The target is an MmcQ/YjbR family DNA-binding protein from Bacteroidales, possibly a single domain of it. The binding site spans loops, strands and a little helix, mixing aromatic and other nonpolar side chains with charged ones.

Target sequence: MDIEALRDYCLSKGLATECFPFDETTLVFKVGSKMFAWVDLENPEWVILKSDPDEAIDLRDRYADILPAYHMNKKHWIQVRLEGGVPARVLKELVDCSYRLVIAKMTRKERMSLFPDGKYF

The binder is a 119-residue nanobody, numbered sequentially rather than by an antibody scheme.

Starting sequence: QVQLQESGGGLVQSGGSLRLSCAASRNIDDLIFMGWYRQAPGNQRELVASIRGGGTIKYVDSVKGRFTISRDIAENTVYLQMNSLNPEDTAVYYCKGFELIDDTLIAYWGKGTQVTVSS

Here is the predicted structure of the unmutated complex.
């Protein structure tokens, strides 16, 4: 799965937006105020995603191309090599998990404001 | 809250050097990004140099080989060494940092320090 396909998939998530908060080359994907994925376009080898701590341990054991995200909360954030040994279906599932995890950390008020019917993907 | 304070600006002759400092009120290892930006009159604020998580350093092309960003974790300070300065480098220089709190990016800016390069 290349960087363009990853971008398209992240933006397909409900209310997902993209921005460049640091510089012109660090692409961040958000739902509301919450970051769920980011990529350095100057070094587009890795996507950074939120992950469940227990699942992250298992994923890193299973895939050589999944590592802890350095200088972030290593329990909750992973880096996944693009165009490597992780199948596209698995990468899409990891994006979905990251998206849902950041929504789950929202207050009920914030979540109902963004998703008044209570549905999010 | 993180407070950032720049220092080291001033007037310098073309070809000269300055070192800017950005002192942080908390451990700079907690920041996923620290960078120097500059704004000349009539222009947009632009990134000059940055240090990201993992120690990755980036420079804009116009300063490569002349400017060096570095950090001293024990002093909670980020530096910008500026060599071979020319009048086009004249600007207010700002320090910026980002922290990730509850999956939200929180930005912190310094007040800025003036750098003036005379011909």
């Amino acid at each position: 799965m290349d960087i363009e396909a990853l971008r398209d998939y992240c933006l397909s998530k409900g209310l997902a937006t993209e921005c460049f908060p640091f510089d012109e080359t660090t692409l961040v994907f958000k739902v509301g105020s919450k970051m769920f994925a980011w990529v350095d376009l100057e070094n587009p080898e890795w996507v950074i995603l939120k992950s469940d701590p227990d699942e992250a341990i298992d994923l890193r054991d299973r895939y050589a191309d999944i590592l802890p995200a350095y200088h972030m909360n290593k329990k909750h954030w992973i880096q996944v090599r693009l165009e490597g040994g992780v199948p596209a279906r698995v990468l899409k599932e990891l994006v979905d998990c990251s998206y849902r995890l950041v929504i789950a950390k929202m207050t009920r008020k914030e979540r109902m404001s963004l998703f008044p019917d209570g549905k999010y993907f | 809250q993180v407070q950032l304070q720049e220092s080291g600006g001033g007037l310098v002759q073309s070809g000269g050097s300055l070192r800017l400092s950005c002192a942080a009120s908390r451990n700079i290892d907690d920041l996923i990004f620290m960078g120097w930006y500059r704004q000349a009159p009539g222009n947009q604020r632009e990134l000059v140099a940055s240090i990201r998580g993992g120690g990755t350093i980036k420079y804009v092309d116009s300063v490569k080989g002349r400017f060096t960003i570095s950090r001293d974790i024990a002093e909670n300070t980020v530096y910008l060494q500026m060599n071979s300065l020319n009048p086009e480098d004249t600007a207010v220089y700002y320090c910026k940092g980002f922290e990730l709190i509850d999956d939200t990016l929180i930005a912190y800016w310094g007040k800025g320090t003036q750098v003036t390069v005379s011909s």

Every structure here is predicted, and every change in binding is a computed estimate rather than a measurement.

At the start, binder Phe33, Phe98 and Leu105 gather around target Phe22. In CDR2, binder Arg52 and Lys58 meet an acidic patch. In CDR3, binder Leu100 rests on target Met35 and Trp77, while binder Asp103 pairs backbones with that methionine. Each variant is built on the current lead and compared with it.

## Variant 1: positions 52, 56, 104

What does R52F/T56I/T104V do to the starting design? The variant ranks higher and becomes the current lead. Binder position 52 gives up a salt bridge to target Asp40 and a hydrogen bond to Thr26, and lies against Phe22 instead. Binder Ile56 reaches target His71, and binder Val104 settles on target Ser33. The added nonpolar contact plausibly outweighs the lost polar bonds, though no single substitution can take the credit.

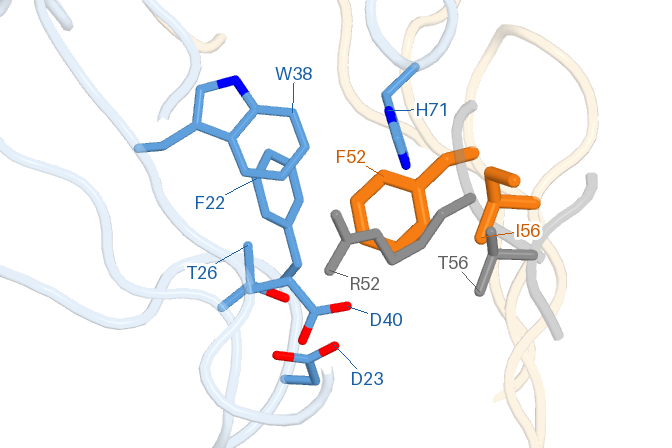
R52F and T56I near target Phe22, Asp40 and His71, with old side chains gray, new ones orange and target residues blue. Here and below, any dashes link polar atoms that lie close in one sampled model; the text goes by what most predictions agree on, which may be fewer bonds.

## Variant 2: positions 32, 53, 58, 98

How does I32F/G53L/K58N/F98Y fare? It is inferior by the score. Binder Phe32 adds contact with target Met72, and binder Tyr98 hydrogen-bonds to the backbone of target Pro21. However, binder Asn58 loses lysine's salt bridges to target Asp23, Asp40 and Glu42. Leaving that acidic patch without its partner is a likely cost.

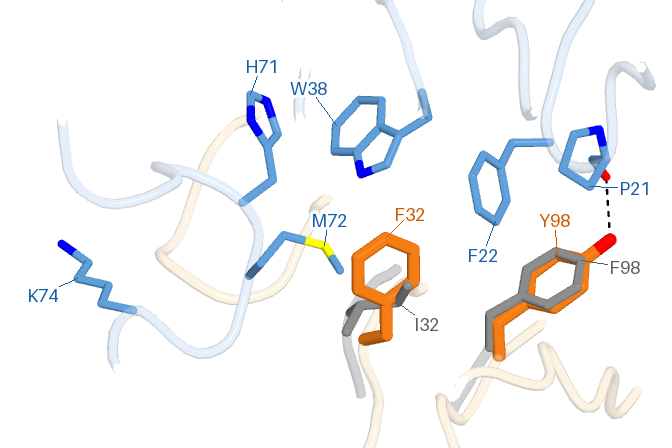
I32F and F98Y beside target Pro21, Phe22 and Met72.

## Variant 3: positions 32, 33, 54, 56

What follows from I32Y/F33L/G54P/I56M? The set is predicted to diminish binding sharply. Binder Pro54 meets target Tyr70, and binder Met56 stays on target His71. Around target Phe22, binder position 32 moves off to touch Met72, position 33 loses its ring and Phe52 loses contact. Thinner cover of that phenylalanine may explain the drop.

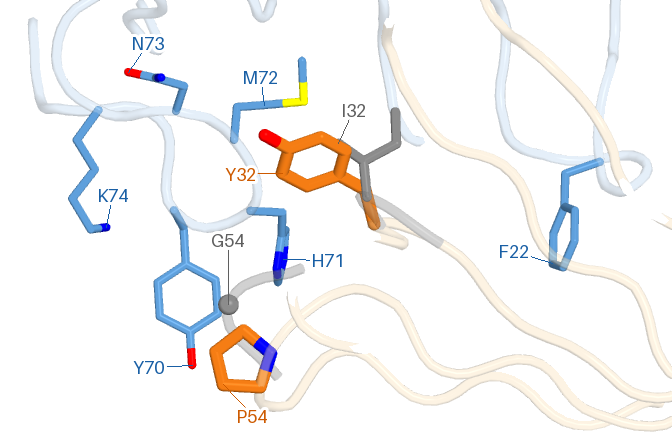
I32Y and G54P near target Phe22, Tyr70 and Met72.

## Variant 4: positions 29, 32, 99, 103

Where does D29S/I32V/E99L/D103A land? It ranks about level, and the current lead stays. Binder Ala103 gives up the salt bridge to target Lys50, but touches Trp77 and keeps the backbone bond to Met35. Binder Val32 adds target Met72, position 29 loses its backbone bond to target Asn73, and position 99 remains uninvolved. Gains and losses may cancel.

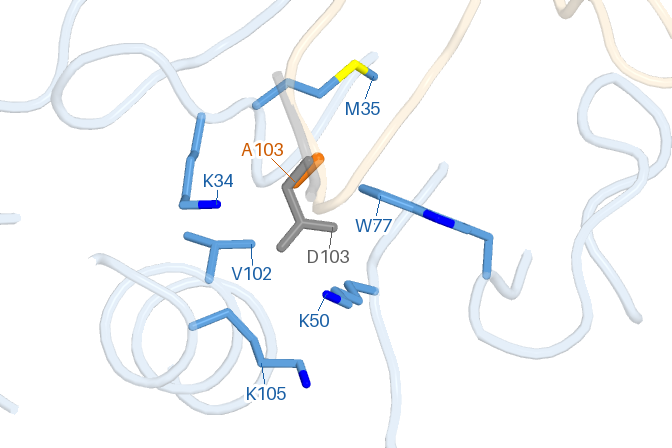
D103A among target Met35, Lys50 and Trp77.

## Variant 5: positions 32, 52, 103, 105

What happens with I32V/F52R/D103M/L105F? The variant ranks far lower. Binder Met103 and Phe105 touch more of the target, the latter reaching Val28 and Trp38. Yet binder Arg52 leaves target Phe22 for Asp23 and Thr26, and binder Val32 only grazes the ring. Wider contact apparently cannot offset these losses and that of the Lys50 salt bridge.

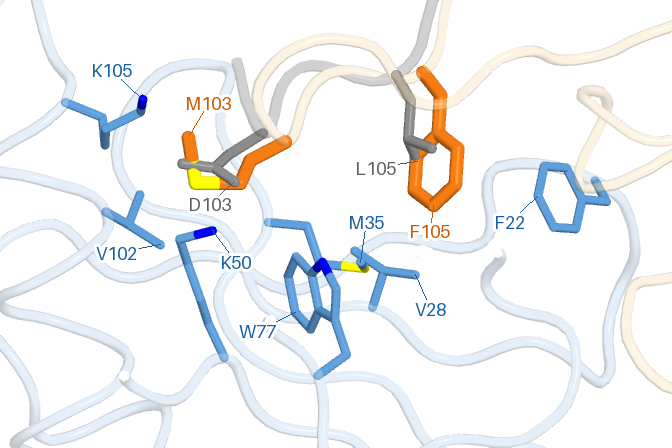
D103M and L105F near target Phe22, Val28, Lys50 and Trp77.

## Variant 6: positions 32, 98, 103

How does I32V/F98I/D103A compare? It ranks lower. Binder Ile98 keeps target Phe22 but no longer reaches Pro21. The other two substitutions also appear in the level-ranking variant 4, so suspicion falls on the lost ring at 98, although the comparison does not isolate it.

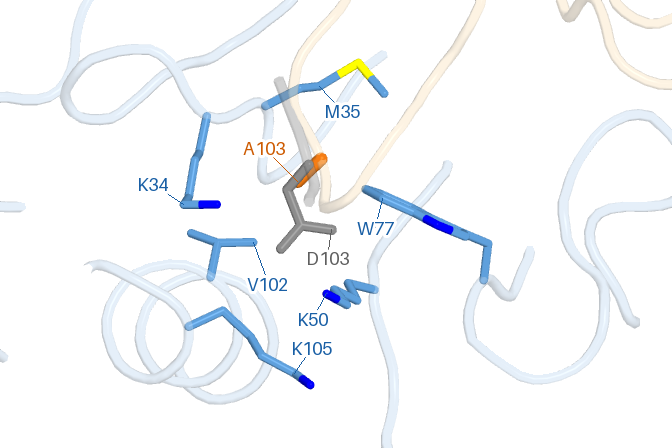
D103A with target Lys34, Met35 and Trp77.

## Variant 7: positions 53, 56, 98, 102

What is the effect of G53T/I56L/F98W/D102N? The model predicts diminished binding. Binder Thr53 and Leu56 touch target His71, and the new side chains at 98 and 102 keep their predecessors' partners. Elsewhere, binder Lys58 loses its salt bridge to target Glu42, and binder Leu105 leaves target Met35. The bulkier tryptophan may unsettle its neighbours.

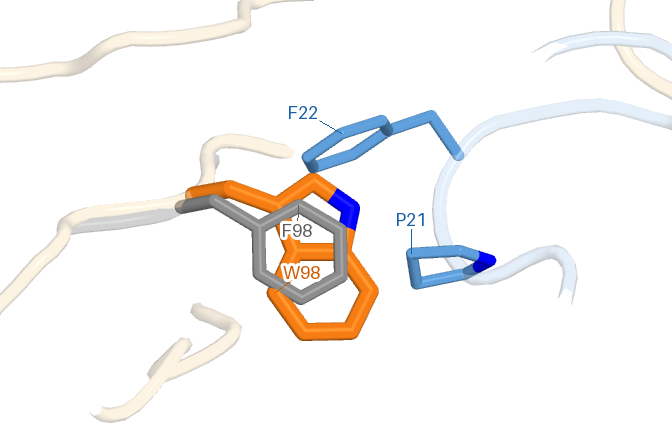
F98W against target Pro21 and Phe22.

## Variant 8: positions 32, 52, 53

What comes of I32Y/F52H/G53Q? The result is far inferior by the score. Binder Tyr32 hydrogen-bonds to target Trp38, binder His52 touches target Phe22 and Thr26, and binder Gln53 reaches target His71 and Met72. Binder Lys58 loses its Glu42 salt bridge, but the contacts hardly explain so large a fall.

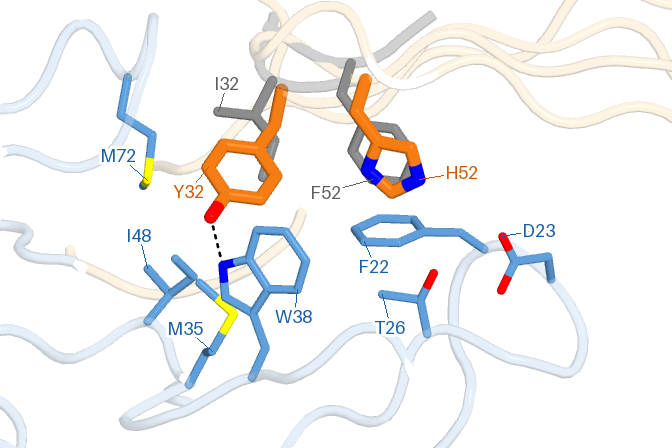
I32Y and F52H near target Phe22, Thr26 and Trp38.

## Variant 9: positions 33, 53, 103

How does the lead respond to F33I/G53N/D103E? The variant ranks lower. Binder Glu103 retains the salt bridge to target Lys50 and extends to Trp77 and Lys105, while binder Asn53 makes only glancing contact. Binder Ile33 still meets target Phe22, but perhaps fits it less well without a flat ring.

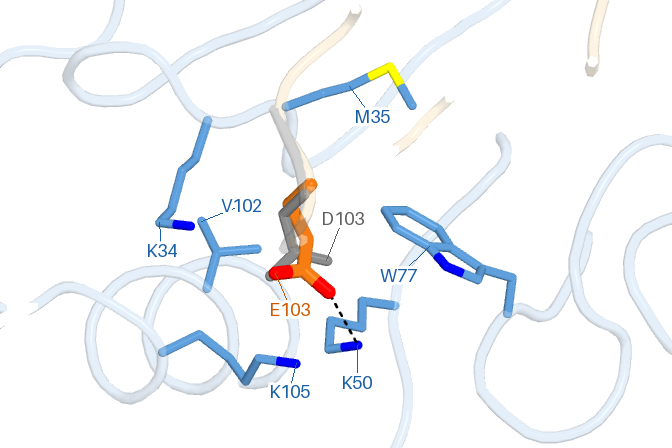
D103E between target Lys50, Trp77 and Lys105.

## Variant 10: positions 33, 98, 103, 105

What does F33I/F98I/D103Q/L105T bring? Predicted binding diminishes greatly. Binder positions 33 and 98 both lose their rings, and binder Thr105 and Phe52 lose contact with target Phe22. Neutral binder Gln103 cannot form the salt bridge to target Lys50. Dismantling the nonpolar pocket around Phe22 is probably the larger cost.

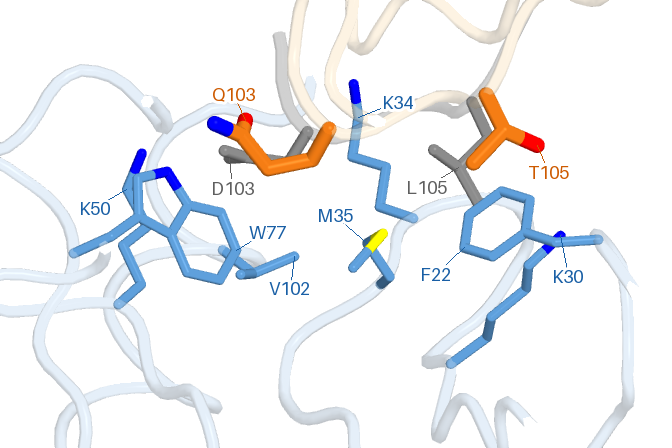
D103Q and L105T near target Phe22, Met35 and Lys50.

## Variant 11: positions 33, 98, 100, 103

Where does F33P/F98W/L100R/D103L rank? Far lower. The model cannot place this binder reliably, so there are no new contacts to read. Proline removes a ring that lay on target Phe22, and arginine puts charge where leucine met target Met35 and Trp77. Either could be disruptive.

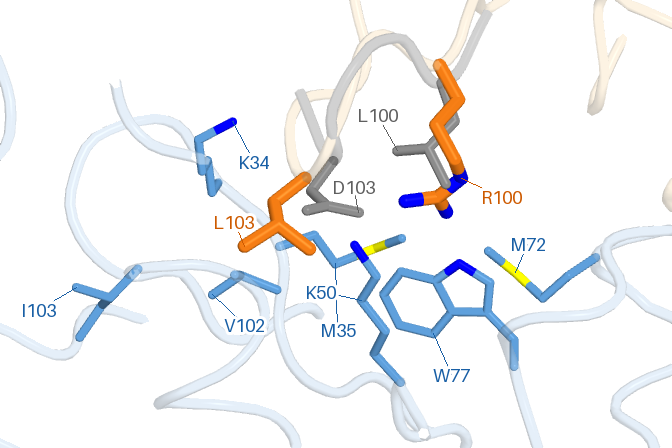
D103L and L100R near target Met35, Lys50 and Trp77, with the variant laid onto the current lead's pose.

## Variant 12: positions 52, 53, 103

What changes with F52L/G53Q/D103Y? The design is inferior by the score. Binder Leu52 touches target Phe22 and Trp38, binder Gln53 meets target Met72, and binder Tyr103 spreads to target Trp77 and Lys105. The salt bridges to target Lys50 and Glu42 disappear, and binder Ile56 leaves target His71. The extra bulk may displace useful contacts.

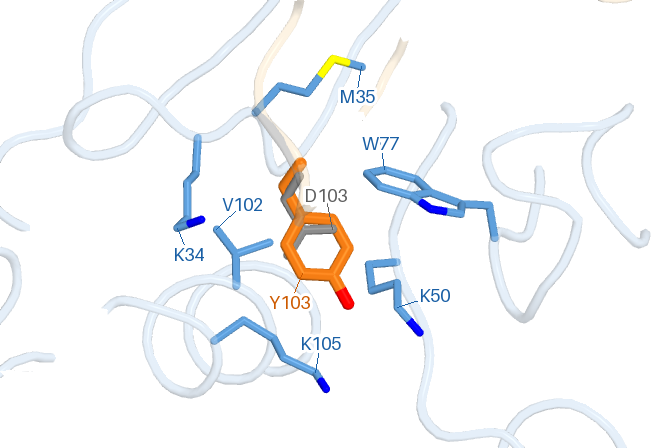
D103Y among target Lys50, Trp77 and Lys105.

## Variant 13: positions 52, 54, 100, 104

How does F52G/G54A/L100D/V104T turn out? It ranks much lower. Binder Asp100 hydrogen-bonds to target Lys75 and Trp77, binder Thr104 bonds to target Lys34, and binder Ala54 touches target Tyr70. But glycine at 52 leaves nothing against target Phe22, and burying aspartate beside target Met35 probably costs more than its hydrogen bonds return.

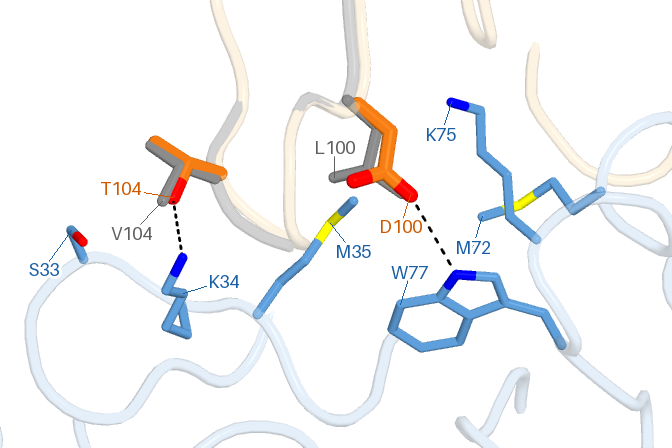
L100D and V104T near target Lys34, Met35, Lys75 and Trp77.

## Variant 14: positions 32, 52, 104

What about I32K/F52M/V104I? These are predicted to diminish binding. Binder Lys32 abandons target Phe22 and merely brushes Asn73. Binder Met52 touches target Phe22 and Trp38, while binder Ile104 stays on target Ser33. Flexible chains, one of them charged, may fit this aromatic surface less snugly.

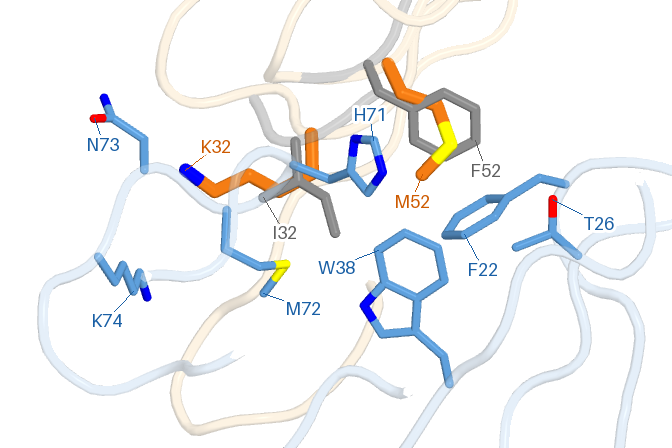
F52M and I32K near target Phe22, Trp38 and Asn73.

## Variant 15: positions 29, 32, 54, 103

What results from D29S/I32V/G54S/D103A? The variant is superior by the score and becomes the current lead. Where glycine hardly made contact, binder Ser54 lies against target Tyr70 and His71, hydrogen-bonding to the histidine through both backbone and side chain. Binder Val32 shifts to target Trp38 and Met72. Binder Ala103 again trades the Lys50 salt bridge for contact with Trp77, and binder Asp102 gains a salt bridge to target Lys34.

Variant 4 shares three of these substitutions and ranks level. That points to Ser54, although variant 4 also carries E99L.

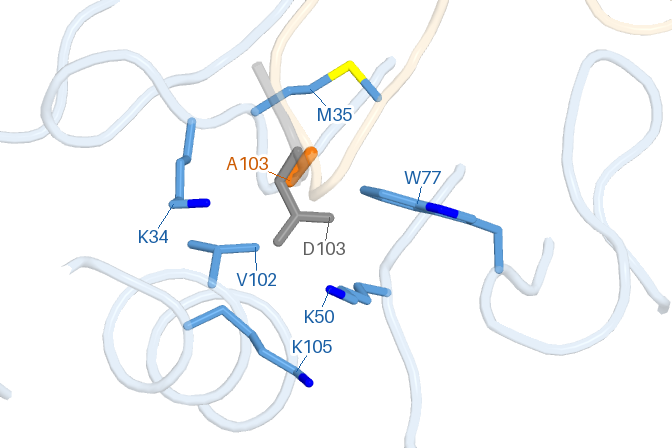
D103A beside target Lys34, Met35, Lys50 and Trp77.

## Variant 16: positions 54, 102, 103, 105

How does S54Y/D102Q/A103Y/L105Y perform? It is far inferior by the score, and no dependable binding arrangement emerges. Three tyrosines replace smaller side chains, and binder Gln102 lacks the charge that paired with target Lys34. Crowding is plausible, but no contacts are available to confirm it.

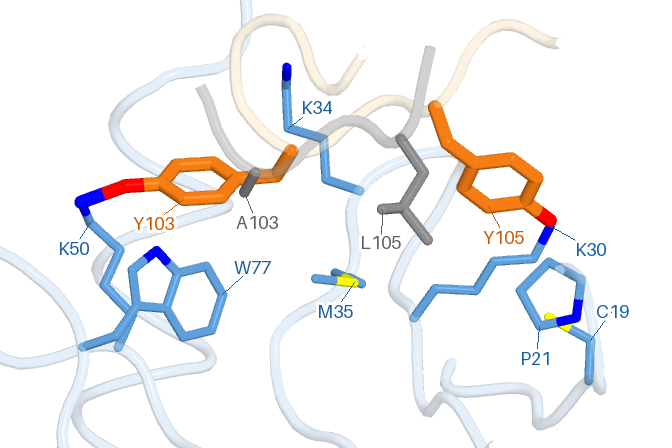
A103Y and L105Y near target Pro21, Met35 and Trp77.

## Variant 17: positions 52, 53, 54, 102

What does F52K/G53N/S54L/D102Q do? It is predicted to diminish binding steeply, and the binder shifts on the target. Binder Lys52 leaves target Phe22, Trp38 and His71 for salt bridges with Asp23 and Asp40. Binder Leu54 trades the His71 hydrogen bonds for contact with target Ile48, and binder Gln102 loses the Lys34 salt bridge. As in variant 5, charge at 52 seems a poor replacement for a ring.

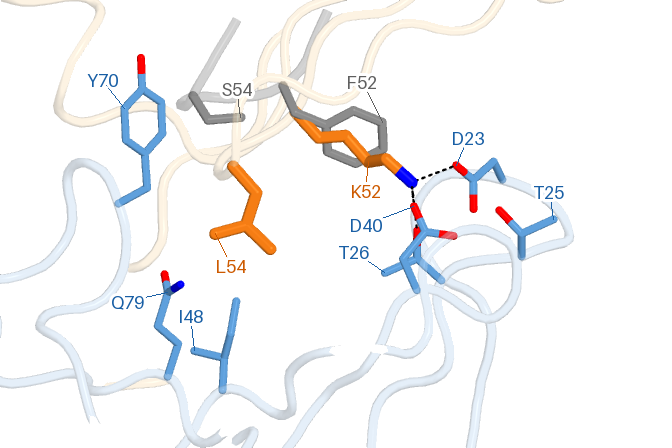
F52K and S54L near target Asp23, Asp40, Ile48 and Tyr70.

## What the predictions favor

Variant 15 is the best design overall. It carries D29S/I32V/R52F/G54S/T56I/D103A/T104V, ranks far higher than the start and has a confidently predicted interface.

Final sequence: QVQLQESGGGLVQSGGSLRLSCAASRNISDLVFMGWYRQAPGNQRELVASIFGSGIIKYVDSVKGRFTISRDIAENTVYLQMNSLNPEDTAVYYCKGFELIDAVLIAYWGKGTQVTVSS

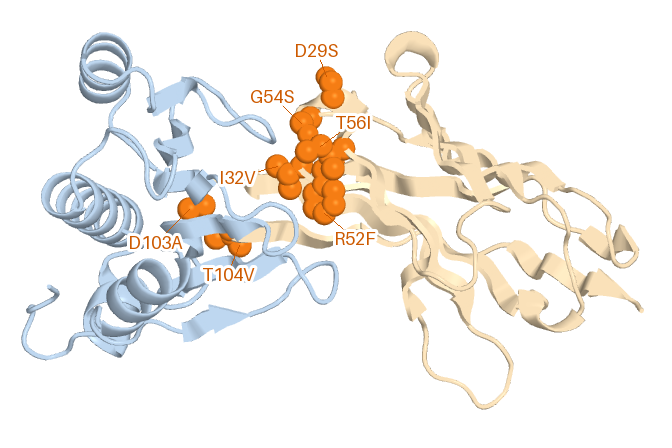
The whole final complex, with the target pale blue, the binder pale orange and side chains that differ from the start as orange spheres.

The predictions favor a nonpolar pocket around target Phe22, built from phenylalanines at binder positions 33, 52 and 98 and leucine at 105. Nearby, they favor compact valine at 32, and leucine at 100 against target Met35, Met72 and Trp77. Target His71 appears to want a small hydrogen-bonding serine at binder position 54, with isoleucine at 56.

Charge is favored at binder Lys58, facing the target's acidic patch, and at binder Asp102, facing target Lys34. Binder position 103 keeps its backbone bond to target Met35 with only an alanine, beside Val104 on target Ser33.

The changes to avoid are charge at binder positions 32, 52 or 100, replacement of the pocket residues, any side chain at Gly53, and bulk at 54 or 103. These appear only in lower-ranking designs, though always alongside other substitutions, so each warning is an inference.